Mutating a minibinder against Ribonuclease P protein component 3

The target was Ribonuclease P protein component 3 from Candidatus Naiadarchaeales.

Target sequence: MYDLHNFILTRKEEHAQYFQQFGIRGISVIFENNFDVRKFHELKERYQNLDLISVVEVVAERKGEVKKAIDKFRNQVDLIIVNARDTRAMRAAAEFSPIDFIAHAFVDQTAARDCAVNNVALEFDVADFLGVYGMKRATLISKLQFNLDLARKYKIPIILASGAQNVYGLRNATQIIAFAETLGFKHDEAKAAVLRNPFELVKRNRERRKGIEIAEGVKIVRE

Starting binder sequence: MTEEEIEKKAEELKKEAKELIEKYKETGSKEIFERLLKIDAQLIIYGGYDDFSKPLKIEVIMVRS

Predicted starting complex, target first:
Amino acid sequence: MYDLHNFILTRKEEHAQYFQQFGIRGISVIFENNFDVRKFHELKERYQNLDLISVVEVVAERKGEVKKAIDKFRNQVDLIIVNARDTRAMRAAAEFSPIDFIAHAFVDQTAARDCAVNNVALEFDVADFLGVYGMKRATLISKLQFNLDLARKYKIPIILASGAQNVYGLRNATQIIAFAETLGFKHDEAKAAVLRNPFELVKRNRERRKGIEIAEGVKIVRE
Amino acid sequence: MTEEEIEKKAEELKKEAKELIEKYKETGSKEIFERLLKIDAQLIIYGGYDDFSKPLKIEVIMVRS
């Protein structure tokens, strides 16, 4: 399983021995608005048995800031993502094809259409439900189900991840698939969101980077 | 779903999980373990995770995968 949105290696490393127990083969290392190449390589050497995925998470208010981050980091990292908890960042993210997914992607119909046109995936964390109670939980269920319906309508890939801050936030593929099915995902949709879509996104971006490196004097620009 | 429906689902799942944890401790059944993982996922959505899921996660997931 590839867990593309979590903060275990970003913040703490004390629980890395549990990754194998959860069936984790690929795990993200997330850098906010930056990329610390030295820290990432130190982690890669320490965790040689895992596929570490370099991620820049953009926190931006305007399109120009998102574009600037893409121009700076696109060729240095596996993934560029935007956290959509800020509505302005959500709209900017939906309009830019070089980003890979929107984290916490509670989009409206306009942003969903833009994601479909620009090949931007929608990402949701299991951790979003932790510490949410009463009416807020009922609202969260409804928002996610609405975005599932938008993803079906516009054929937008969904990525599910743990959002784990520590070991207690980790989930295996069986658990995240069950989480998705409980929210109304079909079995094949849940498997794609947990297993296929995260892996294929990483593979596609790495192949794209290799294609750029091989093409001497010719740049291949991907949307 | 209404808040009442969510709470009813959570109560039913907590009751089932308490029974299955005891059976899992006695048997080590793979089928019981798989059901407990699914109950954990459902309780994340329906609520009561902090009230129930810490013992379930620690005893079941951390001991066996």

All structures here were computed rather than measured, so every effect on binding is a prediction.

The first candidate, K38S, was computed to be unfavorable. Lys38, in the binder's second helix, had only grazed the target's Ala178, and with serine there the binder could not be placed reliably. So small a contact hardly explained the loss, though serine's poor fit to helices may have contributed. The starting sequence remained the working design.

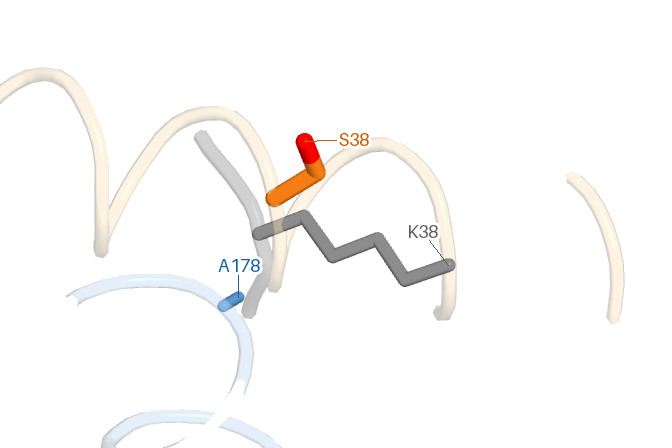
K38S beside the target's Ala178, with the old side chain in gray, the new one in orange and target residues in blue. In every panel, a dashed line is a polar contact in that particular model; the text follows the consensus of the predictions, so the two can differ.

With I45K, the modelled interaction got much weaker. Ile45, in the same helix, had nestled among the target's Ile141, Phe179, Thr182 and Leu183, and the lysine variant had no dependable docking position. Burying a charge in such a largely nonpolar pocket is costly, which probably accounted for the drop.

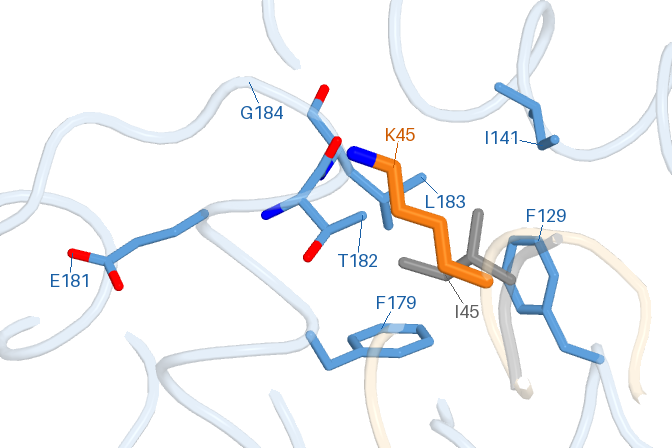
I45K laid onto the earlier design's pose, near the target's Ile141, Phe179, Thr182 and Leu183.

G47Y ranked far lower than the working design. Gly47 of the second helix had lain just within reach of the target's Arg137, while the tyrosine variant's placement was uncertain. Glycine fits where other residues cannot, and there may have been no room for a ring.

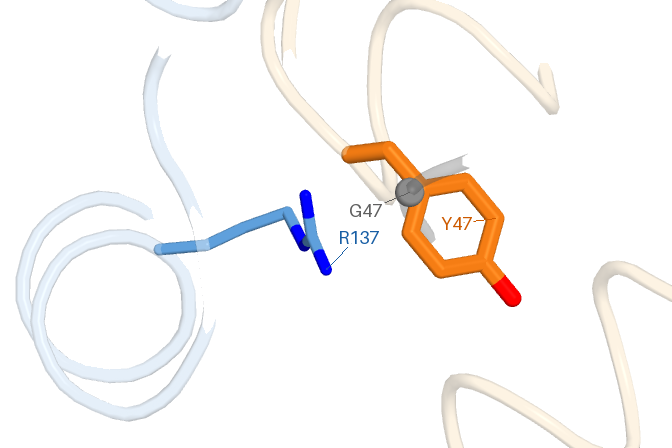
G47Y laid onto the earlier design's pose, beside the target's Arg137.

The mutation D50M was computed to be unfavorable. Asp50, in the loop after the binder's second helix, had only brushed the target's Tyr133, and methionine left the binding mode unresolved. Aspartate often stabilizes turns, but the contacts themselves offered no explanation.

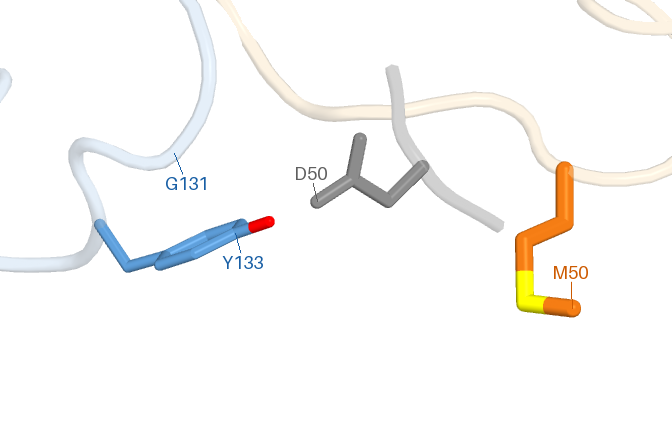
D50M laid onto the earlier design's pose, near the target's Gly131 and Tyr133.

Y46W/K57R/I61R ranked lower, and no trustworthy complex emerged. The binder's Tyr46 had rested on the target's Thr182. In the third helix, Ile61 had met the target's Phe22, while Lys57 had leaned on Tyr168 and Arg171 and hydrogen-bonded to the Tyr168 backbone. Arginine at 57 kept a positive charge near Arg171, and arginine at 61 replaced a nonpolar contact, but no single mutation could be blamed.

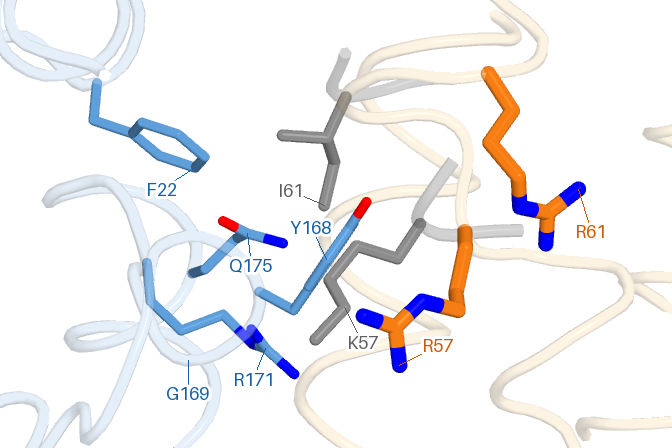
K57R and I61R near the target's Phe22, Tyr168 and Arg171.

Y49N left the modelled interaction about the same. The binder's loop residue Tyr49 had lain against the target's Leu130 and Arg171 and hydrogen-bonded to the latter, whereas asparagine made no lasting contact. Those interactions apparently added little. With nothing gained, the working design kept its tyrosine.

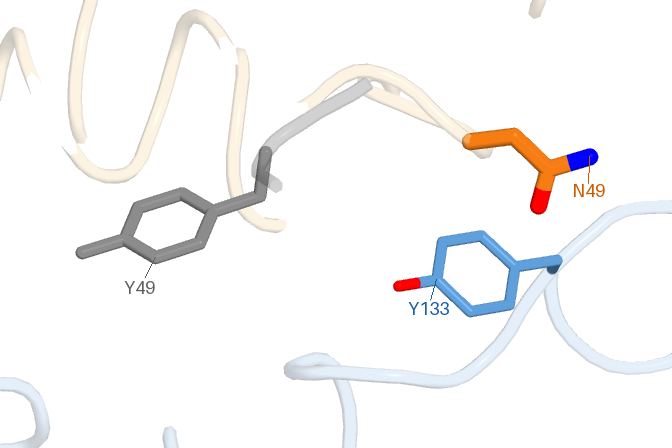
Y49N near the target's Tyr133, with the old binder laid onto the new pose.

The candidate I45Q was computed to be strongly unfavorable. Ile45's fit against the target's Ile141, Phe179, Thr182 and Leu183 gave way to an uncertain placement. Glutamine is neutral, so charge alone could not explain both this result and the lysine one. The pocket more likely disfavored polar groups generally.

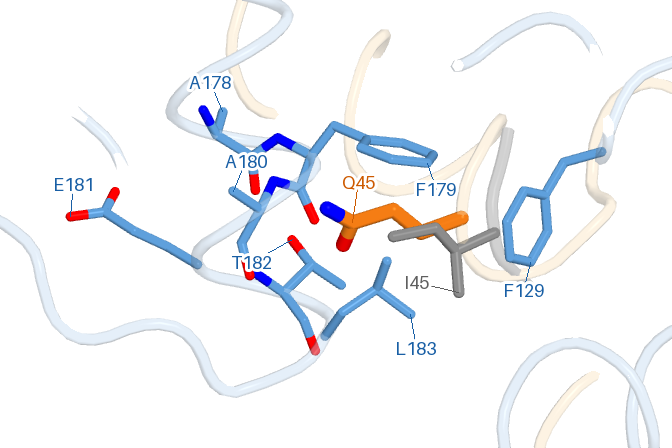
I45Q laid onto the earlier design's pose, near the target's Phe179, Thr182 and Leu183.

With K38I, the modelled interaction got stronger, and this became the working design. Like lysine, Ile38 only skimmed the target's Ala178, and the binder's Lys57 stopped leaning on the target's Tyr168, so the contacts did not account for the gain. Taken with the serine result, it suggested that this position preferred some nonpolar bulk.

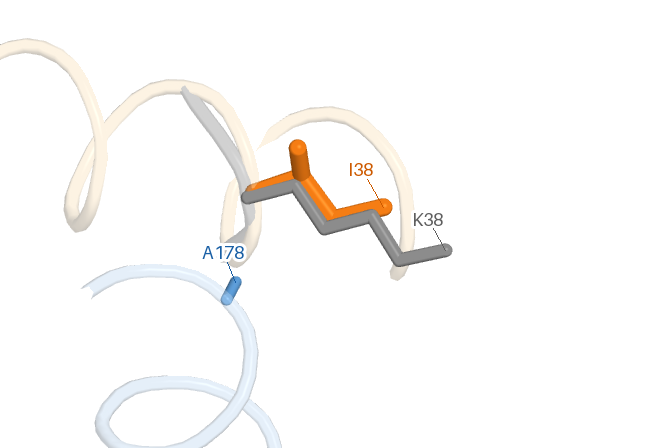
K38I beside the target's Ala178.

D40G/Y46R/I61T ranked far lower and could not be docked with confidence. Asp40, in the binder's second helix, had formed a salt bridge with the target's Arg171 and a hydrogen bond with Gln175. Glycine could supply neither and tends to loosen helices. The binder's Tyr46 and Ile61, which had touched the target's Thr182 and Phe22, changed too, so the salt bridge was only one suspect.

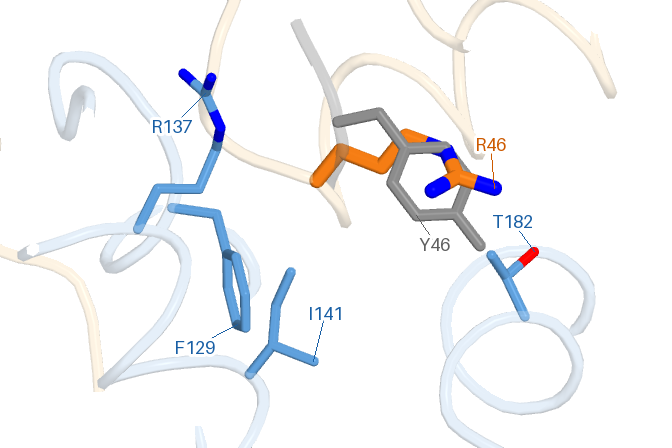
Y46R laid onto the earlier design's pose, near the target's Arg137, Ile141 and Thr182.

E3K/I6A/F52E was computed to be unfavorable. In the binder's first helix, Glu3 had sat against the target's Gly134 and Met135, and Ile6 against Ala138 and Ile141. Phe52, in the third helix, had grazed the target's Tyr168. None of the replacements held a contact, and the binder's Ile44 slipped off the target's Arg171. Losing the first helix's foothold plausibly mattered, though the three effects were inseparable.

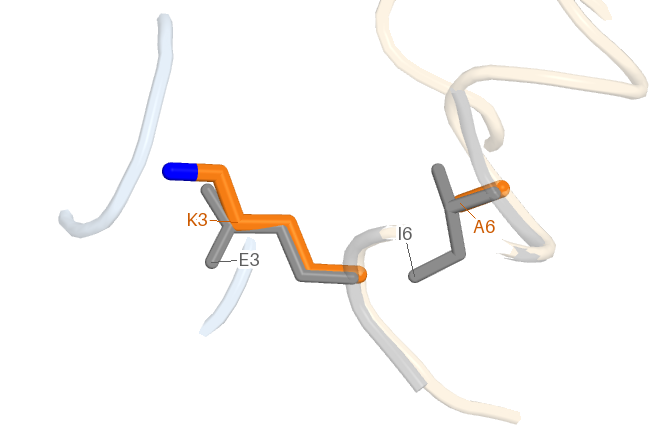
E3K and I6A, with the old binder laid onto the new pose and no target residue close enough to draw.

I44L weakened the modelled interaction. Ile44 of the second helix had fitted against the target's Val126, Phe129, Leu130, Arg171 and Phe179. Leucine kept only Val126 and Arg171, and neither its new backbone hydrogen bond to Arg137 nor a contact between the binder's Lys57 and the target's Phe22 made up the difference. The two side chains are isomers, so the site seemed to select for shape, favoring isoleucine's branch close to the backbone.

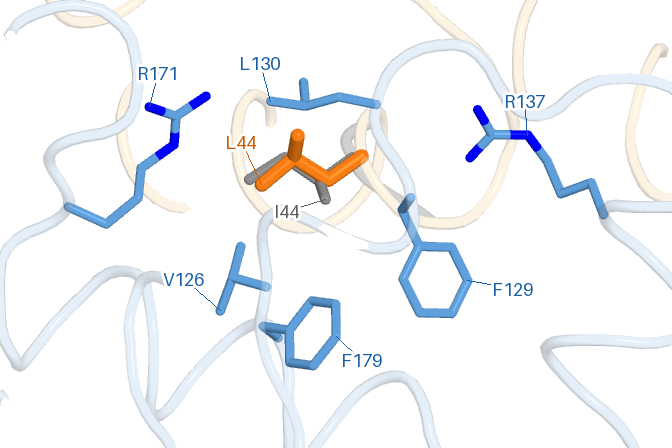
I44L among the target's Val126, Phe129, Leu130, Arg137, Arg171 and Phe179.

K57Y ranked higher and was carried forward alongside K38I. In the working design, Lys57 had held no consistent contact. Tyrosine settled against the target's Phe22, Tyr168 and Arg171 and hydrogen-bonded to the backbone of Val167 and Leu170, while the binder's Ile38 closed in on the target's Ala178. Tyrosine probably suited this site by offering a ring to the aromatic neighbors and a hydroxyl to the backbone, with no positive charge to repel Arg171.

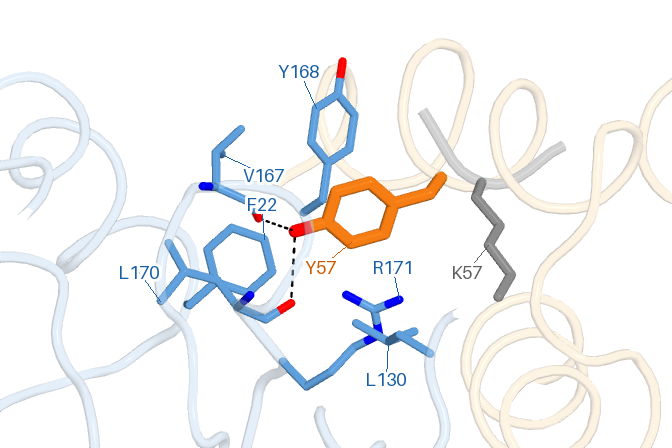
K57Y among the target's Phe22, Val167, Tyr168, Leu170 and Arg171.

For L37I, the modelled interaction got much weaker. Both leucine and isoleucine lay against the target's Gln175 from the binder's second helix, so the contacts left this large effect unexplained. Isoleucine's branching may have suited the helix less well here.

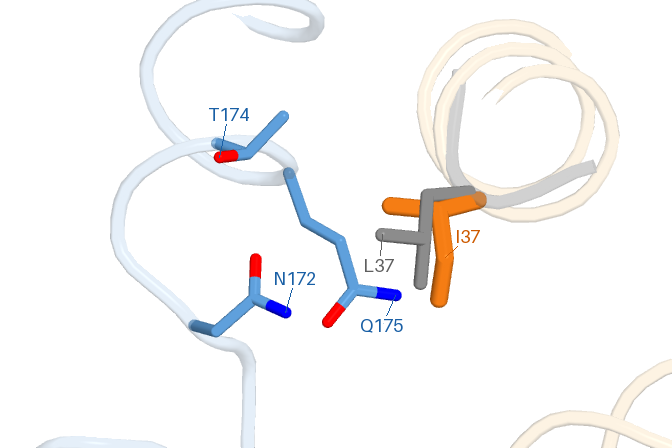
L37I near the target's Asn172, Thr174 and Gln175.

I45F/G48Y/Y49F was computed to be strongly unfavorable. The binder's Phe45 reached the same four pocket residues as isoleucine and added a backbone hydrogen bond to the target's Arg137. In the binder's loop, Gly48 had made backbone hydrogen bonds with the target's Gly131 and Tyr133, but Tyr48 merely brushed Tyr133. Phe49 turned to Tyr133, giving up the Leu130 contact and the Arg171 hydrogen bond. The binder's Ile44 also lost the target's Phe129, despite new hydrogen bonds elsewhere. Since Y49N had been tolerated, a distorted loop at 48 or crowding at 45 seemed likelier causes, though neither was isolated.

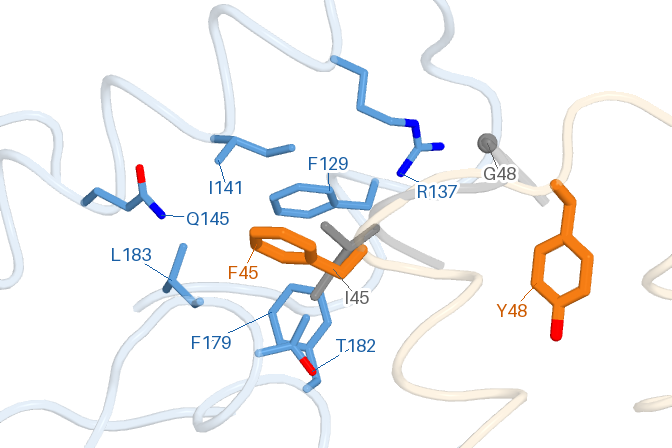
I45F and G48Y near the target's Phe129, Arg137, Ile141, Phe179, Thr182 and Leu183.

Y46F/M62L/V63G strengthened the modelled interaction, and all three mutations entered the working design. The binder's Phe46 stayed on the target's Thr182 but lacked Tyr46's backbone hydrogen bond to Arg137. In the third helix, Leu62 met the target's Phe22 and Val167, where methionine had met Tyr18 and Val167. Position 63 made no regular contact before or after. The binder's Leu37 and Tyr49 gained backbone hydrogen bonds to the target's Gln175 and Tyr133, respectively, while its Ala41 drew away from Ala178 and Phe179. Leucine may have fitted its nonpolar patch better, but the credit belonged to the set.

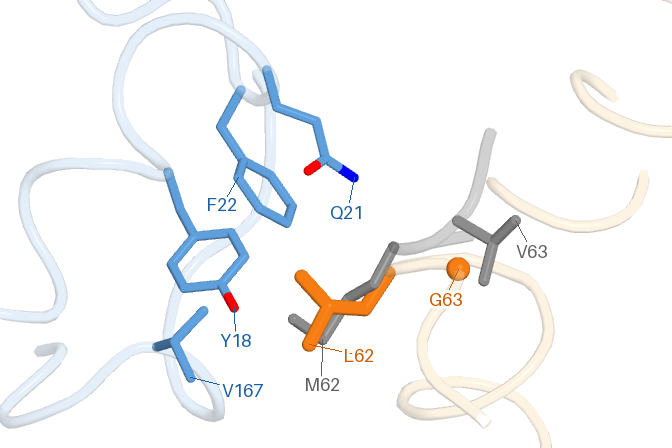
M62L and V63G near the target's Tyr18, Gln21, Phe22 and Val167.

M1H/E34L/L62M ranked lower. The binder's Met1 and Glu34 had been in faint contact with the target's Ala138 and Thr174, and their replacements held no contact. Met62 left the target's Phe22, touched Tyr18, Val167 and Tyr168, and made a backbone hydrogen bond to Gln21. The binder's Ala41 regained the target's Phe179, but its Glu3 lost a hydrogen bond to the Met135 backbone. The result was consistent with a preference for leucine at 62, without establishing one.

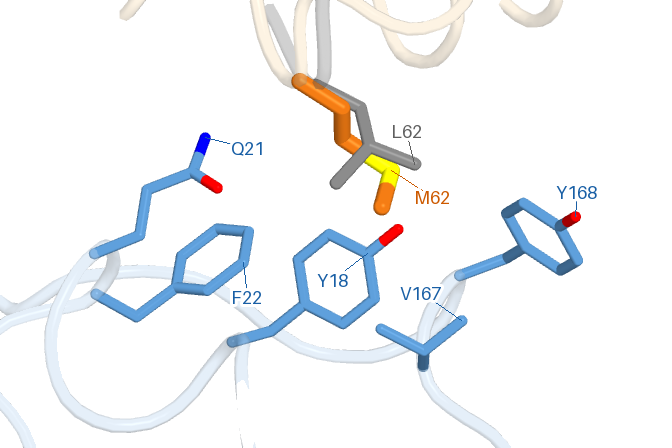
L62M among the target's Tyr18, Gln21, Phe22, Val167 and Tyr168.

The mutation Y57L was computed to be unfavorable. Leucine retained none of Tyr57's contacts with the target's Phe22, Tyr168 and Arg171, nor its hydrogen bonds to the Val167 and Leu170 backbone. The binder's Ala41 and Ile61 picked up nonpolar contacts, while its Leu37 and Ile61 lost backbone hydrogen bonds. Being uncharged was apparently not enough at 57, where tyrosine's ring and hydroxyl seemed to do the work.

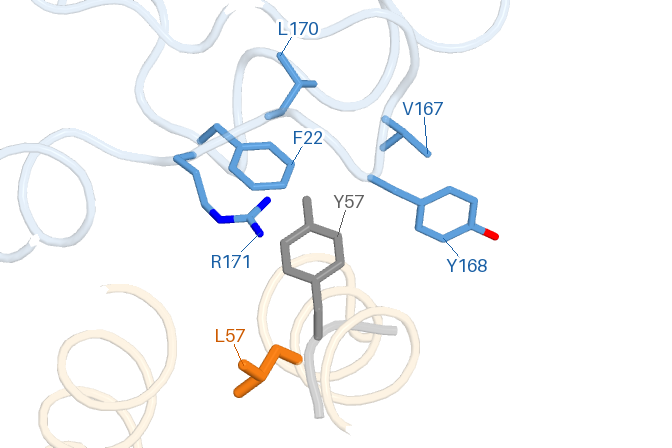
Y57L near the target's Phe22, Val167, Tyr168, Leu170 and Arg171.

With D51E, the modelled interaction got weaker. The binder's loop residue Asp51 had made no persistent contact, and glutamate only just reached the target's Leu130, Asn166 and Tyr168. The binder's Ala41 regained the target's Ala178 and Phe179, but its Ile6 lost Ile141, and its Glu3 and Tyr49 lost hydrogen bonds to Met135 and Tyr133. The charge was unchanged, so the longer side chain may have disturbed the loop and shifted the binder.

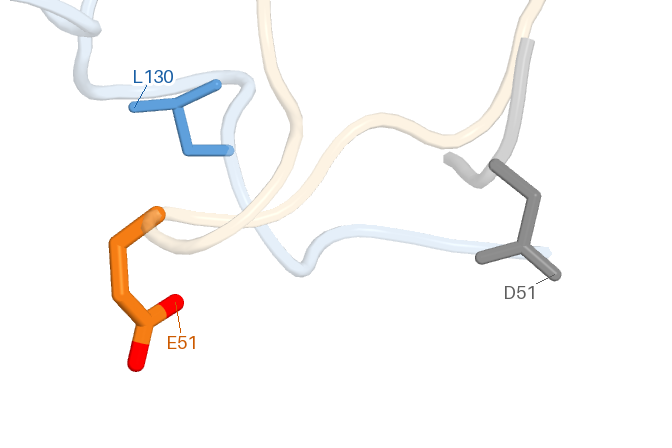
D51E near the target's Leu130, with the old binder laid onto the new pose.

The best design overall carried K38I/Y46F/K57Y/M62L/V63G. It ranked far higher than the start, and its interface was predicted with confidence.

Final binder sequence: MTEEEIEKKAEELKKEAKELIEKYKETGSKEIFERLLIIDAQLIIFGGYDDFSKPLYIEVILGRS

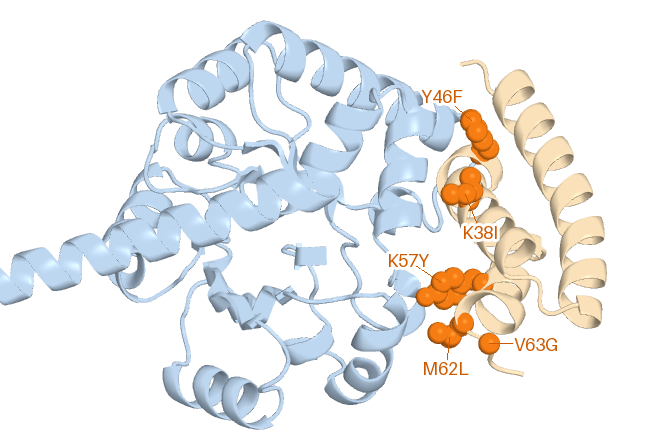
The whole final complex, with the target in pale blue, the binder in pale orange and side chains that differ from the start as orange spheres.

The predictions favored a nonpolar core on the binder's second helix, with Ile44 against the target's Val126, Phe129, Leu130 and Phe179, and Ile45 against Ile141, Phe179, Thr182 and Leu183. On the same helix they favored leucine at 37 by the target's Gln175 and isoleucine at 38 by Ala178. On the third helix they favored tyrosine at 57, joining aromatic contacts with hydrogen bonds to the target's backbone. Other features were tested only in groups and so had less direct support: the binder's Asp40 paired with the target's Arg171, Phe46 on Thr182, Leu62 on Phe22 and Val167, and Glu3 and Ile6 along the stretch from Gly134 to Ile141.

The predictions disfavored polar side chains at binder position 45, serine at 38, lysine or leucine at 57, and isomer swaps at 37 and 44. They also favored leaving the binder's Gly47, Asp50 and Asp51 alone, and probably Gly48, even though the first three made little or no contact with the target.